The target was bacterial Cas2, a CRISPR-associated protein involved in spacer acquisition. Its site combined a partly hydrophobic helical surface with neighbouring strands and loops rich in polar and charged groups.

Target sequence: MAVYCISYDLKSDEYKNLIEAIKAYGLWWHQSESTWFIETTQTAKQILENLKVFLKSGDKLIIIQVKQHWCALGHTEKEYDWMKSRKF

Starting 89-residue minibinder: SNPFLEYLLSKAKTPKAKRMAVFLTILKAQIEIMLSGKYYDERLLKKAQKLSKRMYNALESGKVSDKEAKAFIKEARDFAEEAHEVFNQ

Co-folded model of the target and the binder:
Amino acid sequence: MAVYCISYDLKSDEYKNLIEAIKAYGLWWHQSESTWFIETTQTAKQILENLKVFLKSGDKLIIIQVKQHWCALGHTEKEYDWMKSRKF
Amino acid sequence: SNPFLEYLLSKAKTPKAKRMAVFLTILKAQIEIMLSGKYYDERLLKKAQKLSKRMYNALESGKVSDKEAKAFIKEARDFAEEAHEVFNQ
């Protein structure tokens, strides 16, 4: 099990298919407009291979594994609880 | 590389069928999470396994229509929403 930060920048406004694929992981937090966190058994490369199917030329996508040493500001208690309940 | 996804993409004839192949691959990752014991629910596991088999058989046939692929994607999305609600309590 690992936790990943997913961030994207799409040239078009067609985000729906990508967002549905991210949500399909079942364990997710939509932290901000284009930033998601997921927990999964897949590697960053496997996640990229899945999600790139929904990307077009010029789109940007990054997948970064997150470790236990994180901090954040400006979120609700429920949002912090999601991250605190992960096992890194 | 993911050989399972590569195989399914080779069978998928349309853009919607290729999207369906991705959703099946992700669904199998959810099954793996439940089998590892961290986020286990027997009802959800059986539901995911049945859906996974139906999606795999349809994709492997090489004859999935866009309408069928859209329906399967909806089923996978609905399952993921249910799993999210159960495991994020």

The binder laid helix 2 across the site, flanked by the following loop and helices 1 and 4. All structures and binding outcomes here came from computation, not experiment.

## T25N+R77L

Binder T25, in helix 2, grazed target Q42 and N50, while R77, in helix 4, formed a salt bridge with target E20 near K16. The mutant probably bound more strongly than the start, and became the current lead. N25 hydrogen-bonded to target N50, and L77 still rested against target E20. The new bond, relief of repulsion from target K16, or both may have helped.

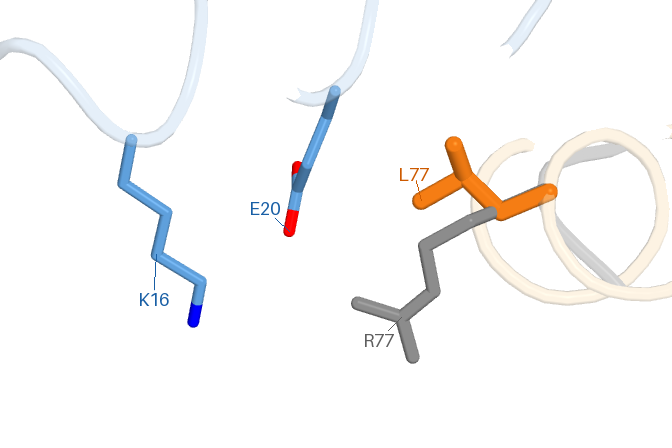
R77L is shown beside target K16 and E20, with the old side chain gray, the new one orange and target residues blue. In every panel, a dashed line is a polar contact in that particular model; only those that persist from model to model count as bonds in the text.

## L5I+Q30M

Binder L5, in helix 1, touched target E49 and N50; Q30, in helix 2, met target Y25 and hydrogen-bonded to the A24 backbone. The computed guess was that L5I+Q30M left binding about unchanged, so neither was kept. I5 only brushed target N50, while M30 lost the hydrogen bond but added packing against target G26, perhaps offsetting the losses.

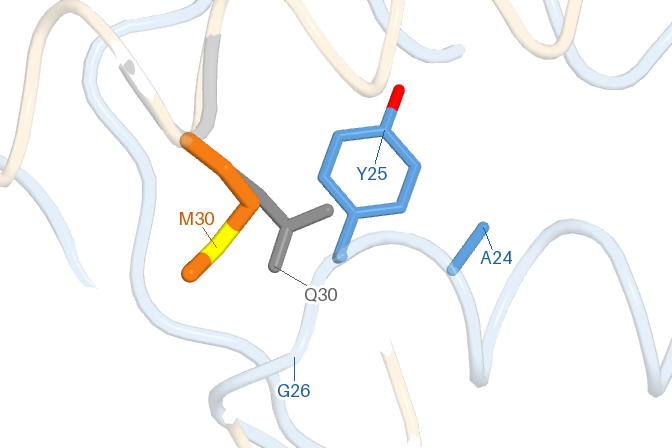
Q30M is shown with target A24, Y25 and G26.

## Q30R+E32Q+A80Y

Binder Q30 and E32 hydrogen-bonded to target A24 and T41 respectively, and A80, in helix 4, sat against target A24. What these mutations produced was far weaker predicted binding than the current lead's. Those contacts survived, but binder Y39 lost its hydrogen bond to target E39. The larger side chains may have shifted the binder.

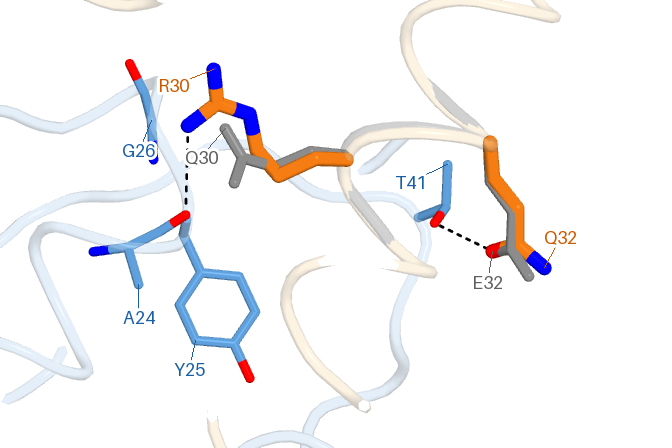
Q30R and E32Q are shown with target A24, Y25, G26 and T41.

## I26W+I33M

In helix 2, binder I26 nestled among target A21, A24, Y25 and N50, and I33 touched target M1 and L27. According to the prediction, this mutant bound far worse than the current lead. It could not be placed reliably, so contacts offered no explanation, though tryptophan was plausibly too bulky.

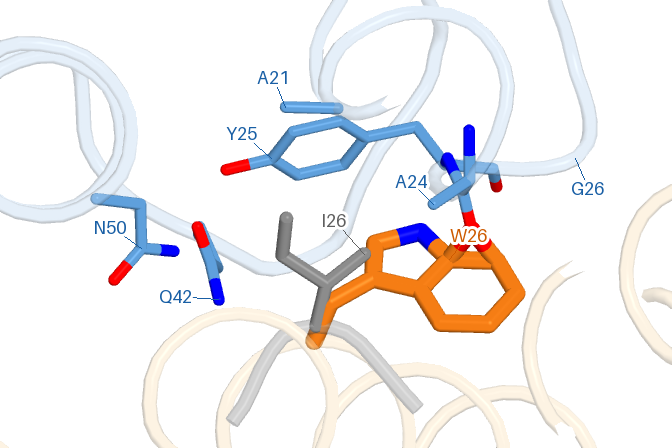
I26W is shown with target A21, A24, Y25 and N50.

## I26Y+Y39R

Binder I26 occupied that same patch, while loop residue Y39 lay against target M1 and L27 and hydrogen-bonded to target E39 and R86. Against the current lead, I26Y+Y39R likely lost heavily on binding. The modelled arrangement was uncertain; crowding at position 26 and loss of the loop tyrosine were both possible causes.

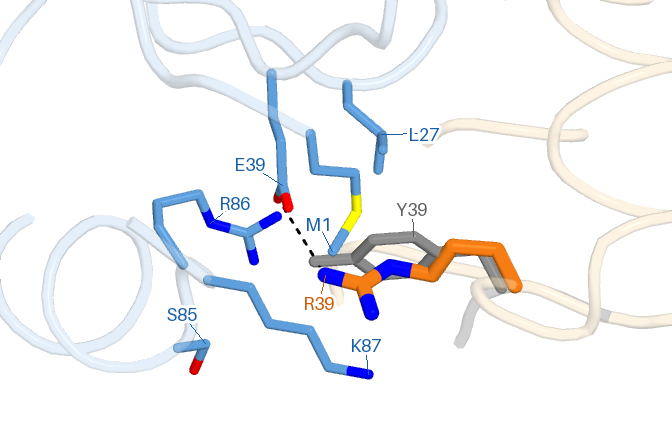
Y39R is shown with target M1, L27, E39 and R86.

## Y7R+F23H+I33V

Binder Y7, in helix 1, had no lasting target contact. In helix 2, F23 covered target E20, A21, A24 and F54, and I33 met target M1 and L27. With these mutations introduced, predicted affinity held roughly steady, and the current lead stayed. H23 only skimmed the target, while V33 touched target M1 and T40. The phenylalanine's broad packing seemed dispensable.

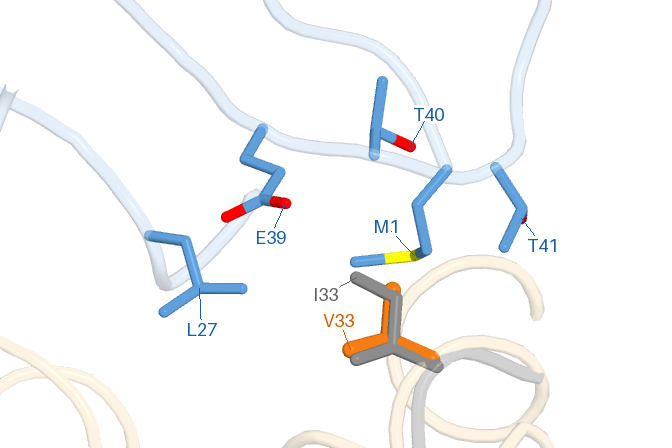
I33V is shown with target M1, L27 and T40.

## N25L+A29L+E32T

Along helix 2, binder N25 and E32 hydrogen-bonded to target N50 and T41 respectively, and A29 touched target Q42. The mutant probably bound far less strongly than the current lead. Both bonds vanished, and although L29 reached target Y25, binder I26 lost target A21 and N50. Added hydrophobic bulk apparently could not replace well-placed polar groups.

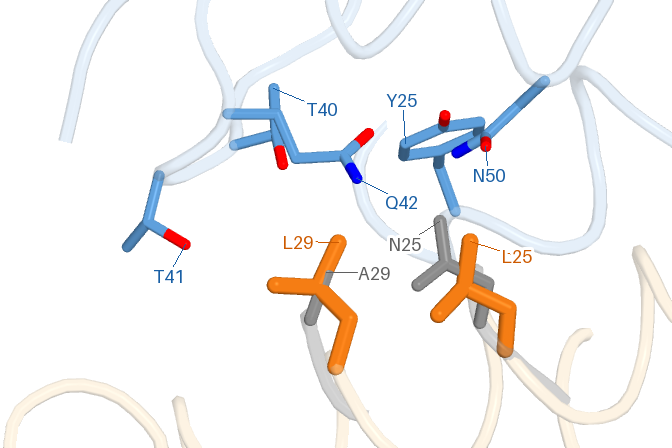
A29L and N25L are shown with target Y25, Q42 and N50.

## A17F+L24A+S52F

Binder A17 and L24, in helix 2, and S52, in helix 3, made no consistent target contact. The best guess from modelling was that these mutations left binding about unchanged, and they were dropped. The replacements also stayed off the target, which probably explained the tie.

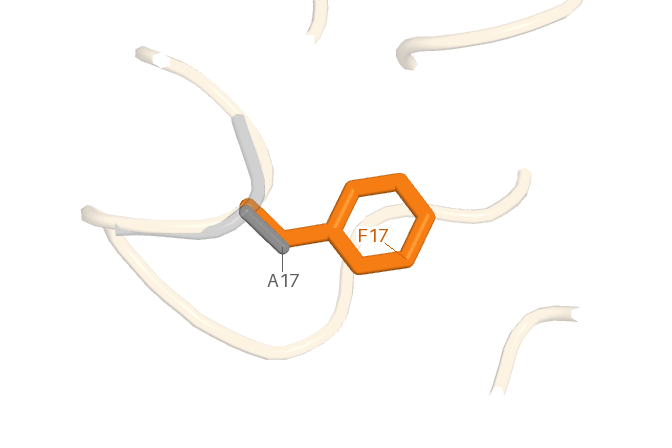
A17F is shown with no target residue close enough to draw.

## N2K+A80Y+N88L

The backbone of binder N2, in helix 1, hydrogen-bonded to target E49, A80 touched target A24, and loop residue N88 hydrogen-bonded to target W82. What this combination produced was much weaker modelled binding than the current lead's. K2 disengaged, L88 merely leaned on target W82, and Y80 stayed on target A24. Lost hydrogen bonds or bulk at position 80 could have been responsible.

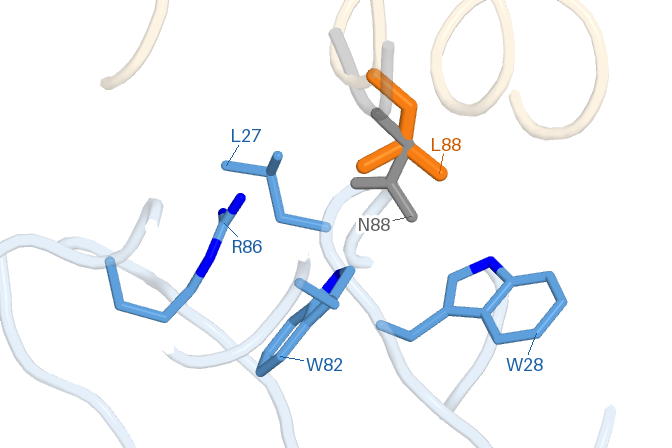
N88L is shown with target L27, W28, W82 and R86.

## I33T+K38Y+A80N

Binder I33 contacted target M1 and L27, loop residue K38 met target K87, and A80 faced target A24. According to the prediction, the mutant bound much worse than the current lead. T33 and Y38 touched only target M1, while N80 remained against target A24. Putting polar groups against nonpolar side chains, or removing the lysine's charge, may have been costly.

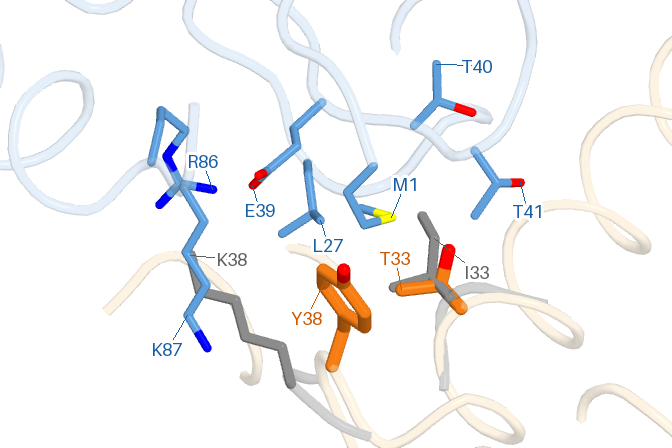
I33T and K38Y are shown with target M1, L27, E39 and K87.

## P3A+F23H+I33V

Binder P3, in helix 1, lay off the interface; F23 covered target E20, A21, A24 and F54, and I33 touched target M1 and L27. Against the current lead, this mutant likely won on binding, and replaced it. H23 met target E20, V33 met target M1 and T40, and binder N2 gained packing with target Q46 and E49. Since F23H+I33V had only tied alongside Y7R, the difference pointed to helix 1, where removing proline perhaps let N2 settle.

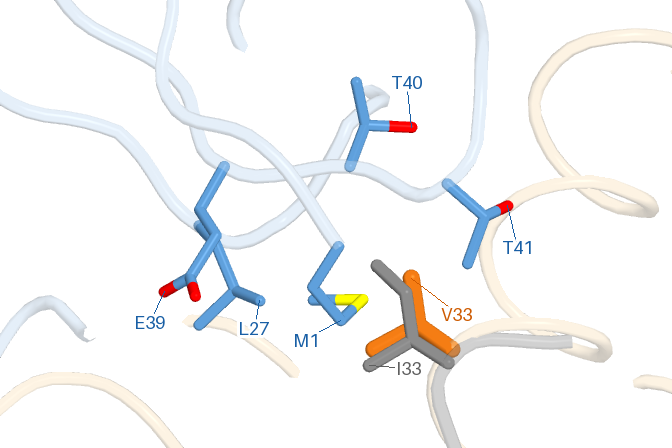
I33V is shown near target M1, L27 and T40.

## K11R+K16E+M20L

Binder K11, in helix 1, and K16 and M20, in helix 2, had no stable target partners. With these mutations introduced, predicted affinity rose, and the mutant became the current lead. None of the new side chains engaged the target, so the contacts did not explain the gain.

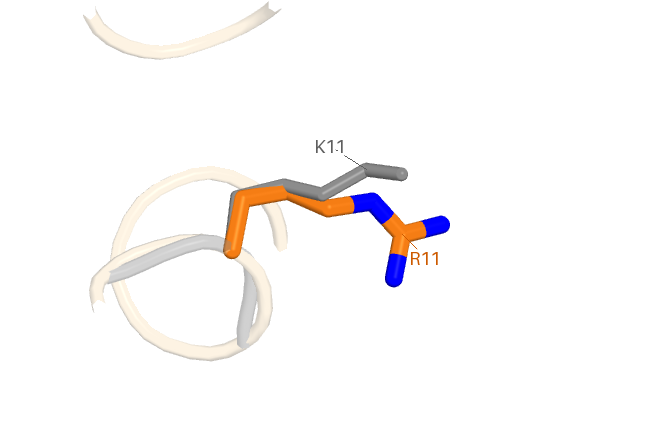
K11R is shown with no target residue within drawing range.

## R19L+A29L+K38E

Binder R19, in helix 2, and K38 formed salt bridges with target E20 and E39 respectively, while A29 touched target Q42. The mutant probably bound far less strongly than the current lead. Both bridges disappeared, although E38 paired with target K87. As in the earlier A29L mutant, binder I26 lost target N50, so crowding may have compounded the lost charge pairs.

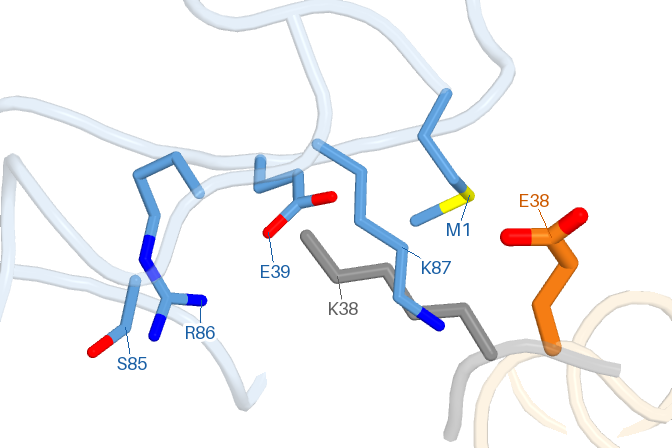
K38E is shown with target M1, E39 and K87.

## I26Q+L77Y

Binder I26 sat among target A21, A24, Y25 and N50, and L77 touched target E20. The computed guess was that I26Q+L77Y weakened binding greatly relative to the current lead. Q26 hydrogen-bonded to the target A21 backbone but lost target N50, while Y77 added target K23. Burying an amide in a largely nonpolar patch perhaps cost more than the bond returned, though L77Y was not tested alone.

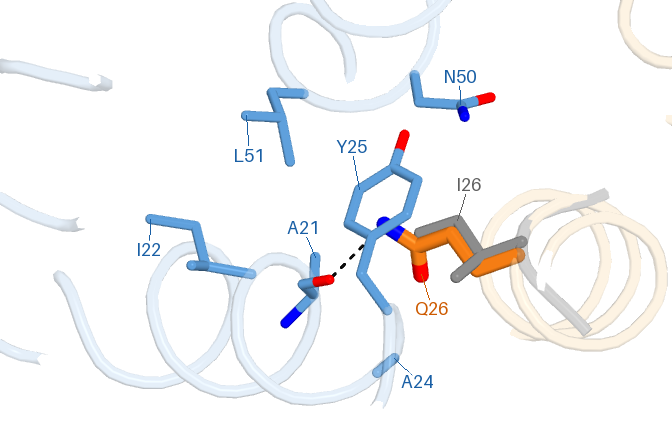
I26Q is shown with target A21, A24, Y25 and N50.

## V22L+Y39R+H84M

Binder V22, in helix 2, touched target N50, V53 and F54; Y39 hydrogen-bonded to target E39 and R86; and H84, in helix 4, met target G26 and W28. What these mutations produced was far weaker predicted binding than the current lead's. L22 and M84 retained their packing partners, but R39 lost the tyrosine's hydrogen bonds and brought positive charge near target R86, a plausible penalty.

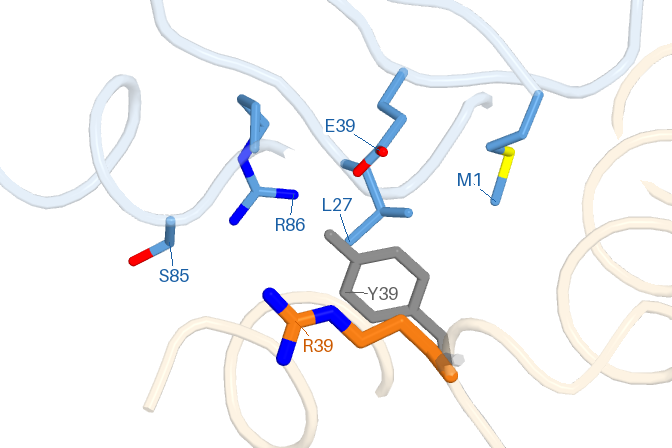
Y39R is shown near target L27, E39 and R86.

## N25L+Y39A+L77K

Binder N25 hydrogen-bonded to target N50, Y39 spanned target M1, L27, E39 and R86, and L77 touched target E20. Against the current lead, this mutant likely lost on binding by a wide margin. L25 and A39 scarcely reached the target. A salt bridge from K77 to target E20 apparently could not compensate for the missing hydrogen bonds and ring.

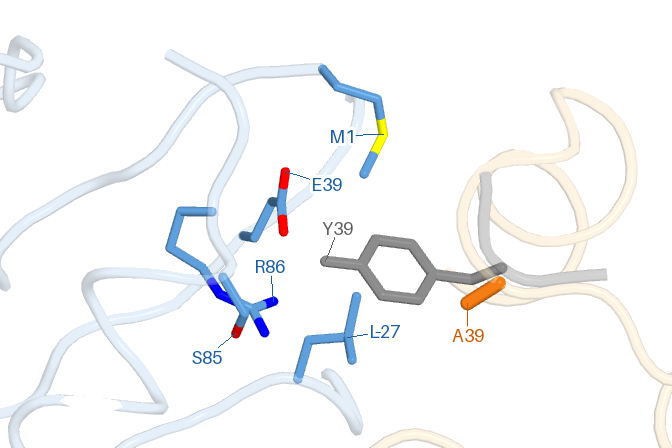
Y39A is shown with target M1, L27, E39 and R86.

## What the predictions favored

The best design was the K11R+K16E+M20L mutant, which also carried T25N+R77L and P3A+F23H+I33V. It was predicted to bind far better than the start, with a confidently modelled interface.

Final sequence: SNAFLEYLLSRAKTPEAKRLAVHLNILKAQIEVMLSGKYYDERLLKKAQKLSKRMYNALESGKVSDKEAKAFIKEALDFAEEAHEVFNQ

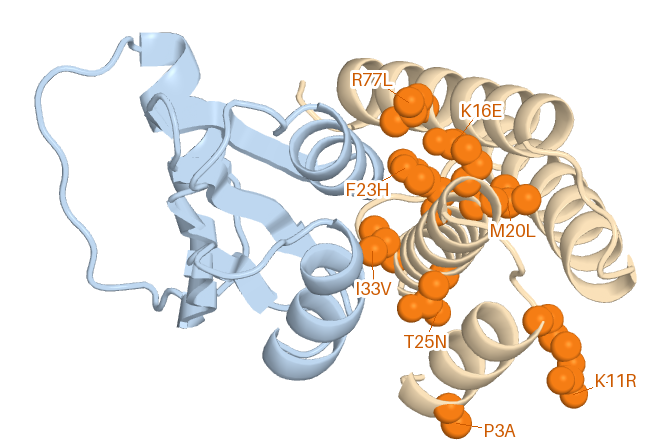
The final complex is shown with the target pale blue, the binder pale orange and side chains that differ from the start as orange spheres.

Because mutations came in groups, preferences at single positions remained inferences. Along binder helix 2, the predictions favored compact nonpolar residues at V22, I26, A29 and V33, with N25 and E32 hydrogen-bonding to target N50 and T41. Around these, they favored positive R19 and K38 opposite target E20 and E39, and a tyrosine at binder position 39 for both packing and hydrogen bonds. Uncharged L77, small A80, and hydrogen-bonding H84 and N88 completed the binder's side of the interface.

The changes to avoid were those recurring in mutants with far weaker predicted binding: aromatic or polar replacements for binder I26, leucine at 25 or 29, larger residues at 80, and loss of Y39.